The starting design was a helical minibinder of 65 residues, set against a betaproteobacterial protein annotated as the molecular chaperone DnaK, or possibly one domain of it. All structures and binding effects described here were computed, and none was measured.

Target sequence: MTSNSLATWRVRLQAELASQREAIAQRSAGTDVVELDQSSMGRVSRMDAMQQQAMAQATLQRLRTRQRKLEAALNRVDAGSYGLCCQCQETIEPERLQADAAAVFCSACAELAADQGRG

Starting binder sequence: LSEEAREALREAVEEADPKDEDELRRALMSFMFSQYGPDAFVDQESLNIFLAAREYAYEIFEELQ

In silico complex, binder last:
């Protein structure tokens, strides 16, 4: 991996991480729950509010998971192992990294992990 | 890698009885998801655990050959 390529990946990872941190902060501090529509259909409005809160919590969890993945990718950049599959130690396909800069497995090993995760 | 996790990994690899590296890698992946769930490869701490587990799994594999 060339020095220019690695520097480009570091910048992209840092930008993605900053975006995730900002999104997490906004959702943690702000109110995403729709509380104002209580007067006309209280029971239905309460169910909608509970569903909205559950979706917001799920979204926050996904953002936190992505944040952890991006932090780990930056650690691998710093350690000199970025772009190597954690299972087979071969270079991860550039197309795969383009789609997911935090990828840790090549296509073959990722299919193996997906099979196990399906459960 | 804790002693408890080493014991569990050894049991998993022995039960799988892998004949080649592909079967060993499958057993290792199954163990990681079983032990740590869907977040097994999310953060660097989890990846470091995986790398240590991989190293030990290859030692067990060599013992079984």
């Amino acid at each position: 991996m060339t020095s220019n390529s690695l520097a480009t990946w570091r910048v992209r990872l840092q930008a993605e991480l900053a975006s995730q941190r900002e999104a997490i902060a906004q959702r943690s501090a702000g109110t995403d729950v729709v509380e104002l529509d209580q007067s006309s259909m209280g029971r239905v409005s309460r169910m909608d509010a509970m569903q909205q809160q559950a979706m917001a919590q799920a979204t926050l969890q996904r953002l936190r998971t992505r944040q952890r993945k991006l932090e780990a990718a930056l650690n691998r950049v710093d350690a000199g192992s970025y772009g190597l599959c954690c299972q087979c130690q071969e270079t991860i396909e550039p197309e795969r990294l383009q789609a997911d800069a935090a990828a840790v497995f090549c296509s073959a090993c990722a299919e193996l992990a997906a099979d196990q995760g399906r459960g | 890698l804790s002693e408890e996790a080493r014991e569990a990994l050894r049991e998993a690899v022995e039960e799988a009885d892998p004949k080649d590296e592909d079967e060993l890698r499958r057993a290792l992946m199954s163990f990681m998801f079983s032990q740590y769930g869907p977040d097994a490869f999310v953060d660097q701490e989890s990846l470091n655990i995986f790398l240590a587990a991989r190293e030990y799994a290859y030692e067990i594999f060599e013992e079984l050959q």

The binder presented its second and third helices and the loop between them. From helix 2, R25 lay against the target's Q87 and C88, while R26, M29, S30 and F33 covered target F105 and the helical stretch from L112 to Q116. The loop brought F41 to target F105, and D39, V42 and D43 to the target helix bearing T65, R68 and K69. Along helix 3, Q44 met target A72, L47 met target V104, and F50 and R54 converged around target Q87.

Each variant was compared with its parent, the best design up to that point.

## Variant 1: D43P

D43P was predicted to be damaging. In the parent, this loop aspartate lay against the target's R68 and formed a salt bridge with it, whereas the variant could not be placed on the target with confidence. Proline removes the charge and also restricts the backbone, so a distorted loop was as plausible a cause as the missing ion pair.

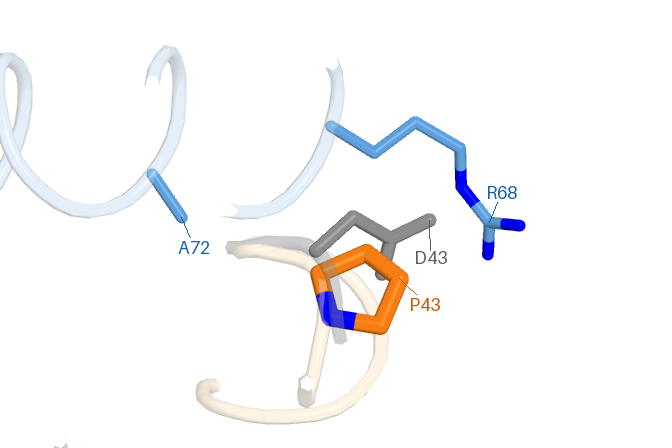
D43P overlaid on the parent's pose near target R68 and A72, with the old side chain in gray, the new one in orange and target residues in blue. Only one of the repeated predictions is pictured each time, with dashes for its possible hydrogen bonds; a bond that most other predictions lack is treated as absent in the text.

## Variant 2: F50D/R54S

Computed binding went down with F50D/R54S, and no reliable pose emerged. Both mutations fell in helix 3, where F50 had nestled against target C86, Q87 and F105, and R54 had hydrogen-bonded to the Q87 backbone. Aspartate is a poor substitute for a nonpolar ring and serine lacks arginine's reach, but their effects could not be separated here.

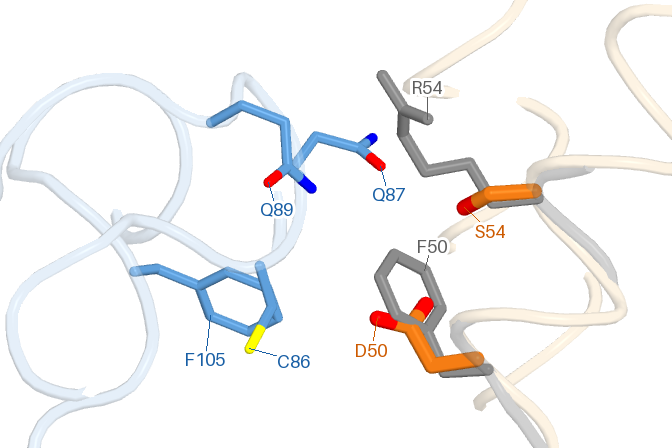
F50D/R54S overlaid on the parent's pose, with target C86, Q87, Q89 and F105.

## Variant 3: R54Y

Placing tyrosine in helix 3 through R54Y was also predicted to be damaging, and it left the binding mode uncertain. Tyrosine is large and can donate a hydrogen bond, but its rigid ring probably could not follow arginine's path along target Q87 to the backbone.

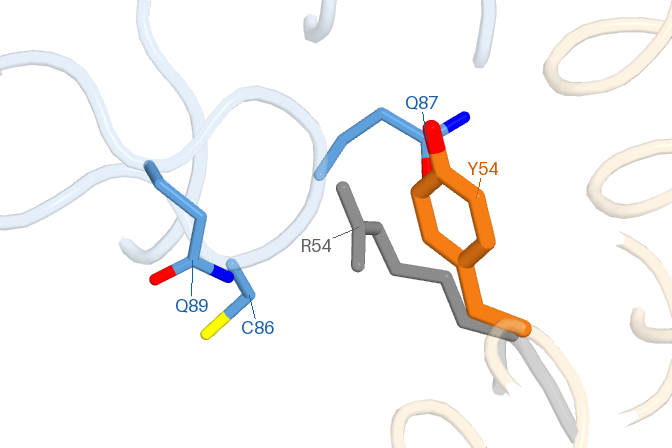
R54Y overlaid on the parent's pose, with target C86, Q87 and Q89.

## Variant 4: F41M

F41M was predicted to be tolerated, with binding about unchanged. Methionine rested against target F105 just as the loop phenylalanine had, suggesting that this contact needed nonpolar bulk more than an aromatic ring. The parent was retained.

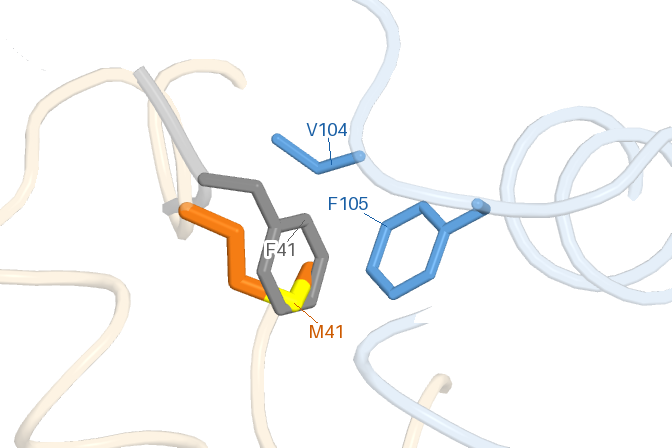
F41M beside target V104 and F105.

## Variant 5: L47M

With L47M, computed binding stayed roughly level. This helix 3 side chain exchanged its contact with target V104 for one with C86, and the binder's M29 gained a contact with target Q87. A flexible nonpolar chain could apparently settle differently at little cost or benefit. The mutation was not carried forward.

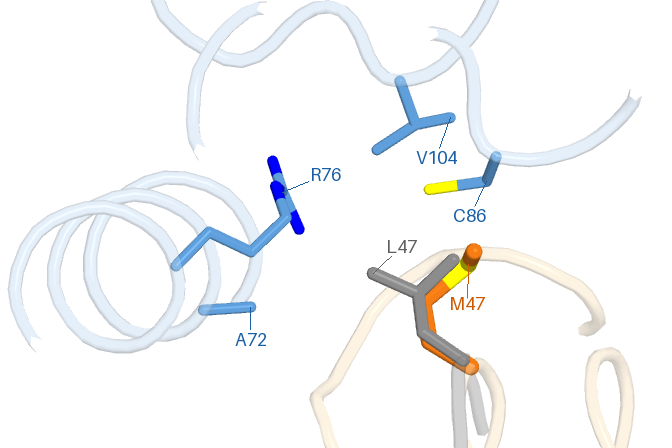
L47M among target A72, R76, C86 and V104.

## Variant 6: R25L

R25L lowered computed binding. In helix 2 of the parent, R25 had leaned against target Q87 and C88 while its backbone hydrogen-bonded to Q87. Leucine retains that backbone, yet the variant had no dependable pose, which suggested that arginine's length or charge helped to seat the helix.

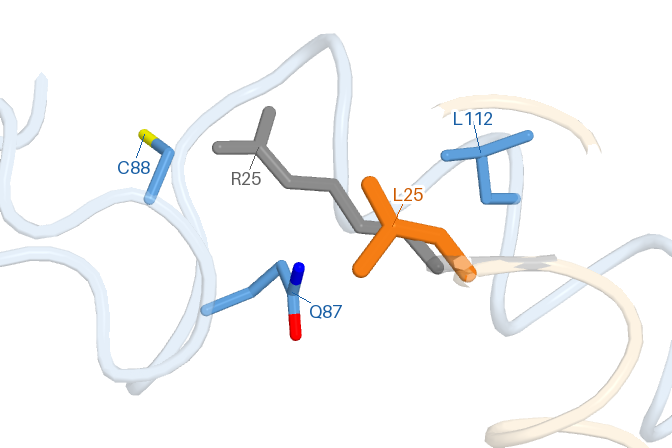
R25L beside target Q87, C88 and L112.

## Variant 7: L47F

The prediction for L47F was a damaging one. Leucine had touched target V104, but with phenylalanine the complex became uncertain. Since methionine had been accepted, the likely difficulty was shape: a broad, stiff ring may not fit where an aliphatic chain can.

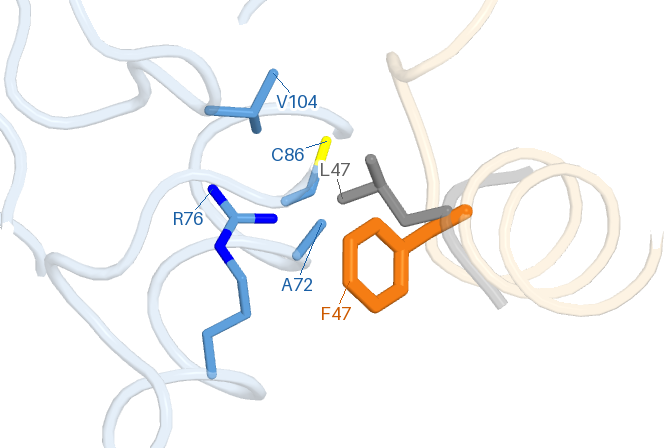
L47F among target A72, R76, C86 and V104.

## Variant 8: R25E

Computed binding fell when R25E reversed the charge next to target Q87 and C88, and no trustworthy pose remained. Neutral leucine had also been unfavorable, so the added negative charge need not have been the cause. Losing arginine's long, positively charged side chain could account for both results.

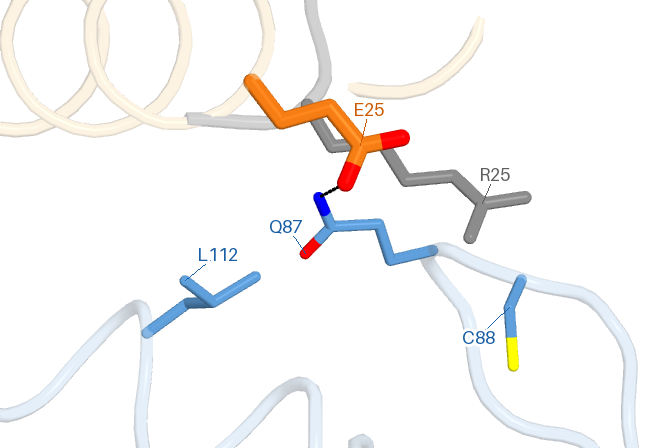
R25E beside target Q87, C88 and L112.

## Variant 9: M29E

M29E was predicted to be damaging. The helix 2 methionine had spanned target F105, A113 and Q116, and the glutamate variant found no well-defined position. Burying a carboxylate against a phenyl ring and a methyl group would strip away its water without supplying a partner, a probable reason for the loss.

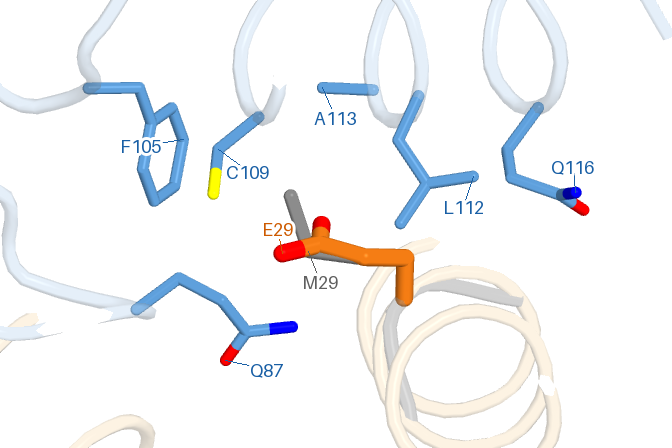
M29E overlaid on the parent's pose, with target Q87, F105, C109, L112, A113 and Q116.

## Variant 10: R54S

On its own, R54S sent computed binding down and left the pose unresolved. Serine was presumably too short to lie along target Q87 and reach its backbone. This mutation alone was therefore enough to produce a loss like that of F50D/R54S, leaving the effect of F50D unknown.

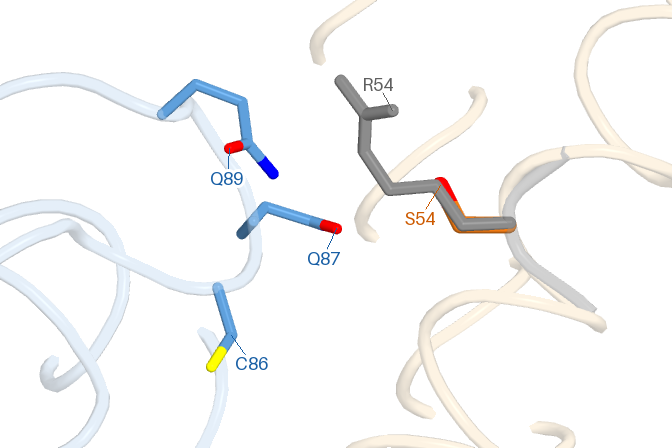
R54S overlaid on the parent's pose, with target C86, Q87 and Q89.

## Variant 11: L1M

L1M was predicted to be advantageous. Neither leucine nor methionine at the binder's N-terminus made any lasting contact with the target, so the contacts offered no explanation. The variant became the new parent.

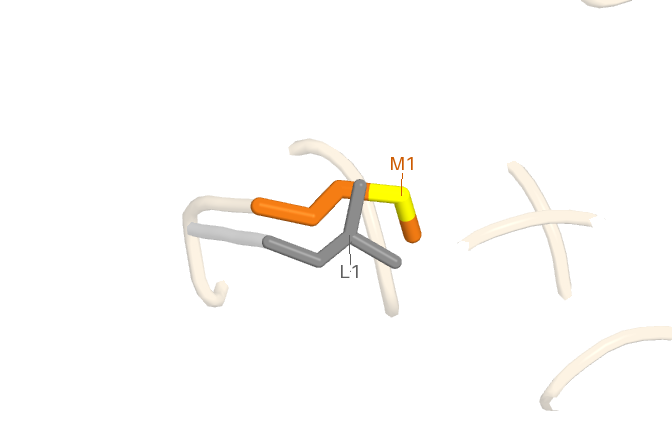
L1M, with no target residue near enough to be drawn.

## Variant 12: R26D

R26D brought computed binding down. Aspartate in helix 2 still touched target L112, as arginine had, but elsewhere the binder's Q44 lost its contact with target A72. The target's acidic D115 lay nearby, so repulsion may have shifted the binder, although this remained an inference.

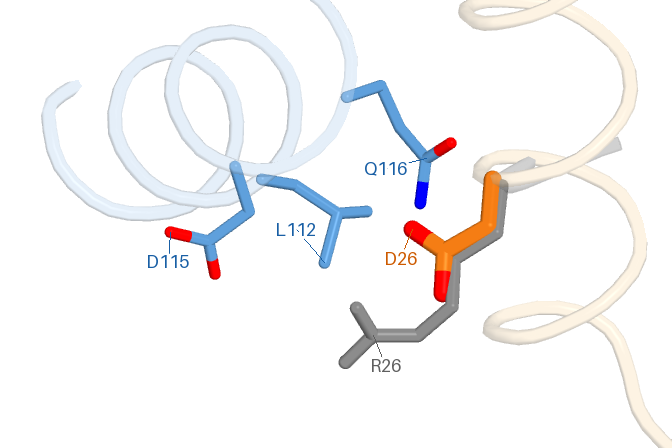
R26D beside target L112, D115 and Q116.

## Variant 13: F33L

Computed binding went up sharply with F33L. The helix 2 phenylalanine had touched target A113 and Q116, while leucine kept only the Q116 contact. The binder's S30 also regained a contact with Q116 that had lapsed in the parent. The smaller side chain may have let the two helices settle together more comfortably. F33L was carried forward alongside L1M.

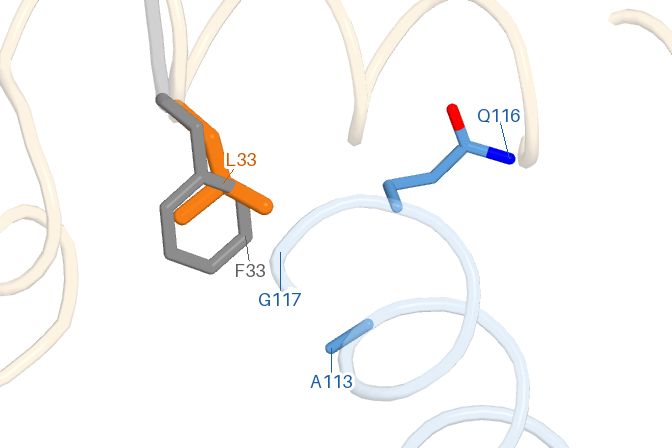
F33L beside target A113, Q116 and G117.

## Variant 14: L51Q

The helix 3 mutation L51Q was predicted to be advantageous. In the parent, leucine had rested on target C86, whereas glutamine only grazed C86 and Q89. A polar amide may have suited this edge of the interface better, though such faint contacts did not explain the gain. L51Q joined the parent.

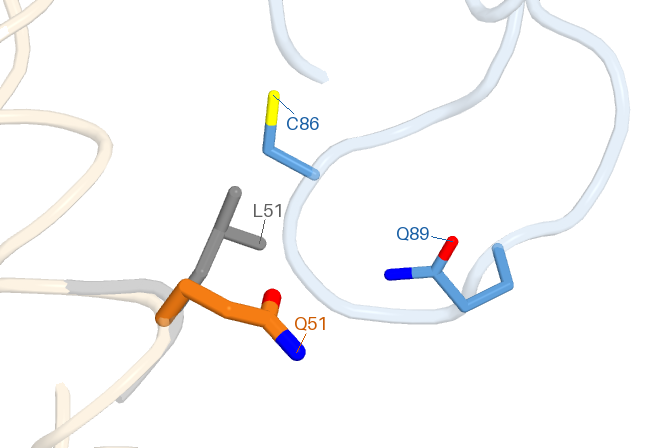
L51Q beside target C86 and Q89.

## Variant 15: F41H/V42A

The loop pair F41H/V42A was predicted to be severely damaging. Histidine kept the contact with target F105 and added V104. Alanine gave up valine's packing against target T65, R68 and K69, making a backbone-to-backbone hydrogen bond with K69 instead. Elsewhere, binder L47 reached target C86, and binder S30 parted from target Q116. A polar imidazole on a nonpolar patch was a plausible liability, but neither mutation was isolated.

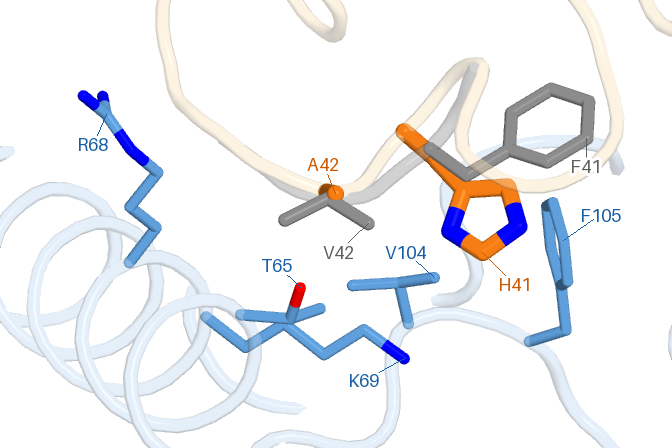
F41H/V42A with target T65, R68, K69, V104 and F105.

## Variant 16: L47H/R54Q

Computed binding dropped steeply with L47H/R54Q, and the binder could no longer be placed reliably. The pair put a polar ring where leucine had met target V104, and a shorter, neutral chain where arginine had bonded to the target's Q87 backbone. Earlier results with a ring at 47 and with substitutes for R54 suggested that either could have contributed.

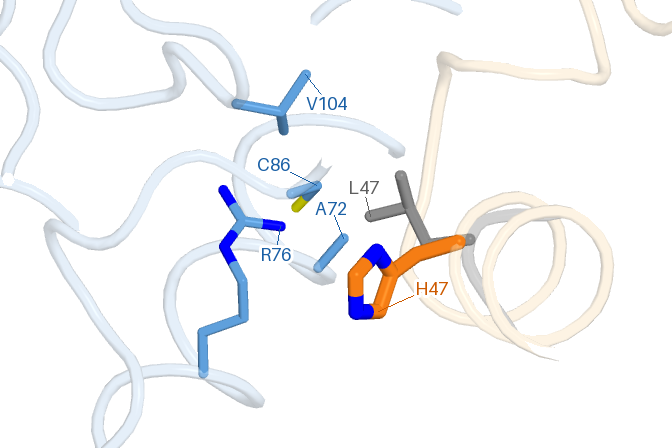
L47H overlaid on the parent's pose, with target A72, R76, C86 and V104.

## Variant 17: V42A/D43S

V42A/D43S raised computed binding. Of valine's partners on the target, T65, R68 and K69, alanine retained only K69. Serine stayed against target R68 without the salt bridge, and binder L33 gained a contact with target A113. Smaller loop residues may have eased the fit, although neither could be credited alone. Both were carried forward.

The result showed that this salt bridge was dispensable, making backbone restriction the likelier problem with D43P. It also cast suspicion on histidine in F41H/V42A, since alanine at 42 was compatible with a gain.

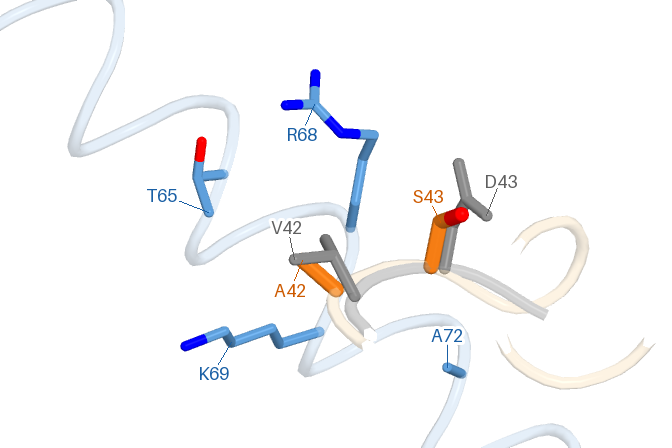
V42A/D43S beside target T65, R68, K69 and A72.

## Variant 18: F50Y

F50Y was predicted to be highly damaging, leaving no credible pose. Phenylalanine in helix 3 had fitted against target C86, Q87 and F105, and tyrosine differs only by a hydroxyl group. The site probably had neither room nor a hydrogen-bonding partner for that addition.

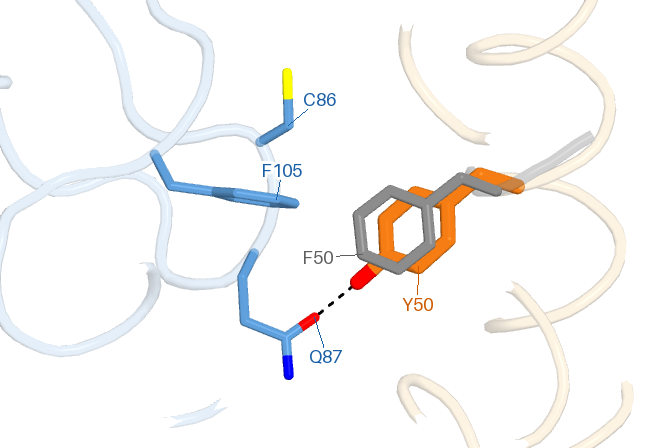
F50Y beside target C86, Q87 and F105.

## What the predictions favored

The best design overall was variant 17, carrying L1M/F33L/V42A/D43S/L51Q. Its computed binding was far above that of the start, and its interface was modelled with confidence.

Final binder sequence: MSEEAREALREAVEEADPKDEDELRRALMSFMLSQYGPDAFASQESLNIFQAAREYAYEIFEELQ

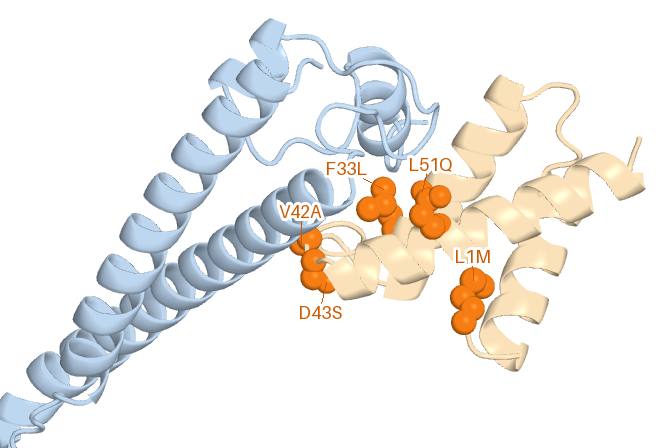
The whole final complex, with the target in pale blue, the binder in pale orange and side chains that differ from the start as orange spheres.

The predictions favored a nonpolar center around target V104 and F105. On the binder, this meant phenylalanine at 50, methionine at 29, leucine or methionine at 47, and phenylalanine or methionine at 41. Arginines at 25 and 54 flanked target Q87 and outperformed every replacement tried, while arginine at 26 was preferred to aspartate beside target L112.

Toward the edges, smaller or more polar side chains were favored: leucine at 33 against target A113 and Q116, glutamine at 51, and the alanine and serine pair at 42 and 43 against target K69 and R68. The preference for methionine at 1 had no visible structural basis.

The predictions argued against acidic residues at binder positions 25, 26 and 29, proline at 43, phenylalanine at 47 and tyrosine at 50. Histidine at 41 or 47 was also suspect, although each was tested only alongside another mutation.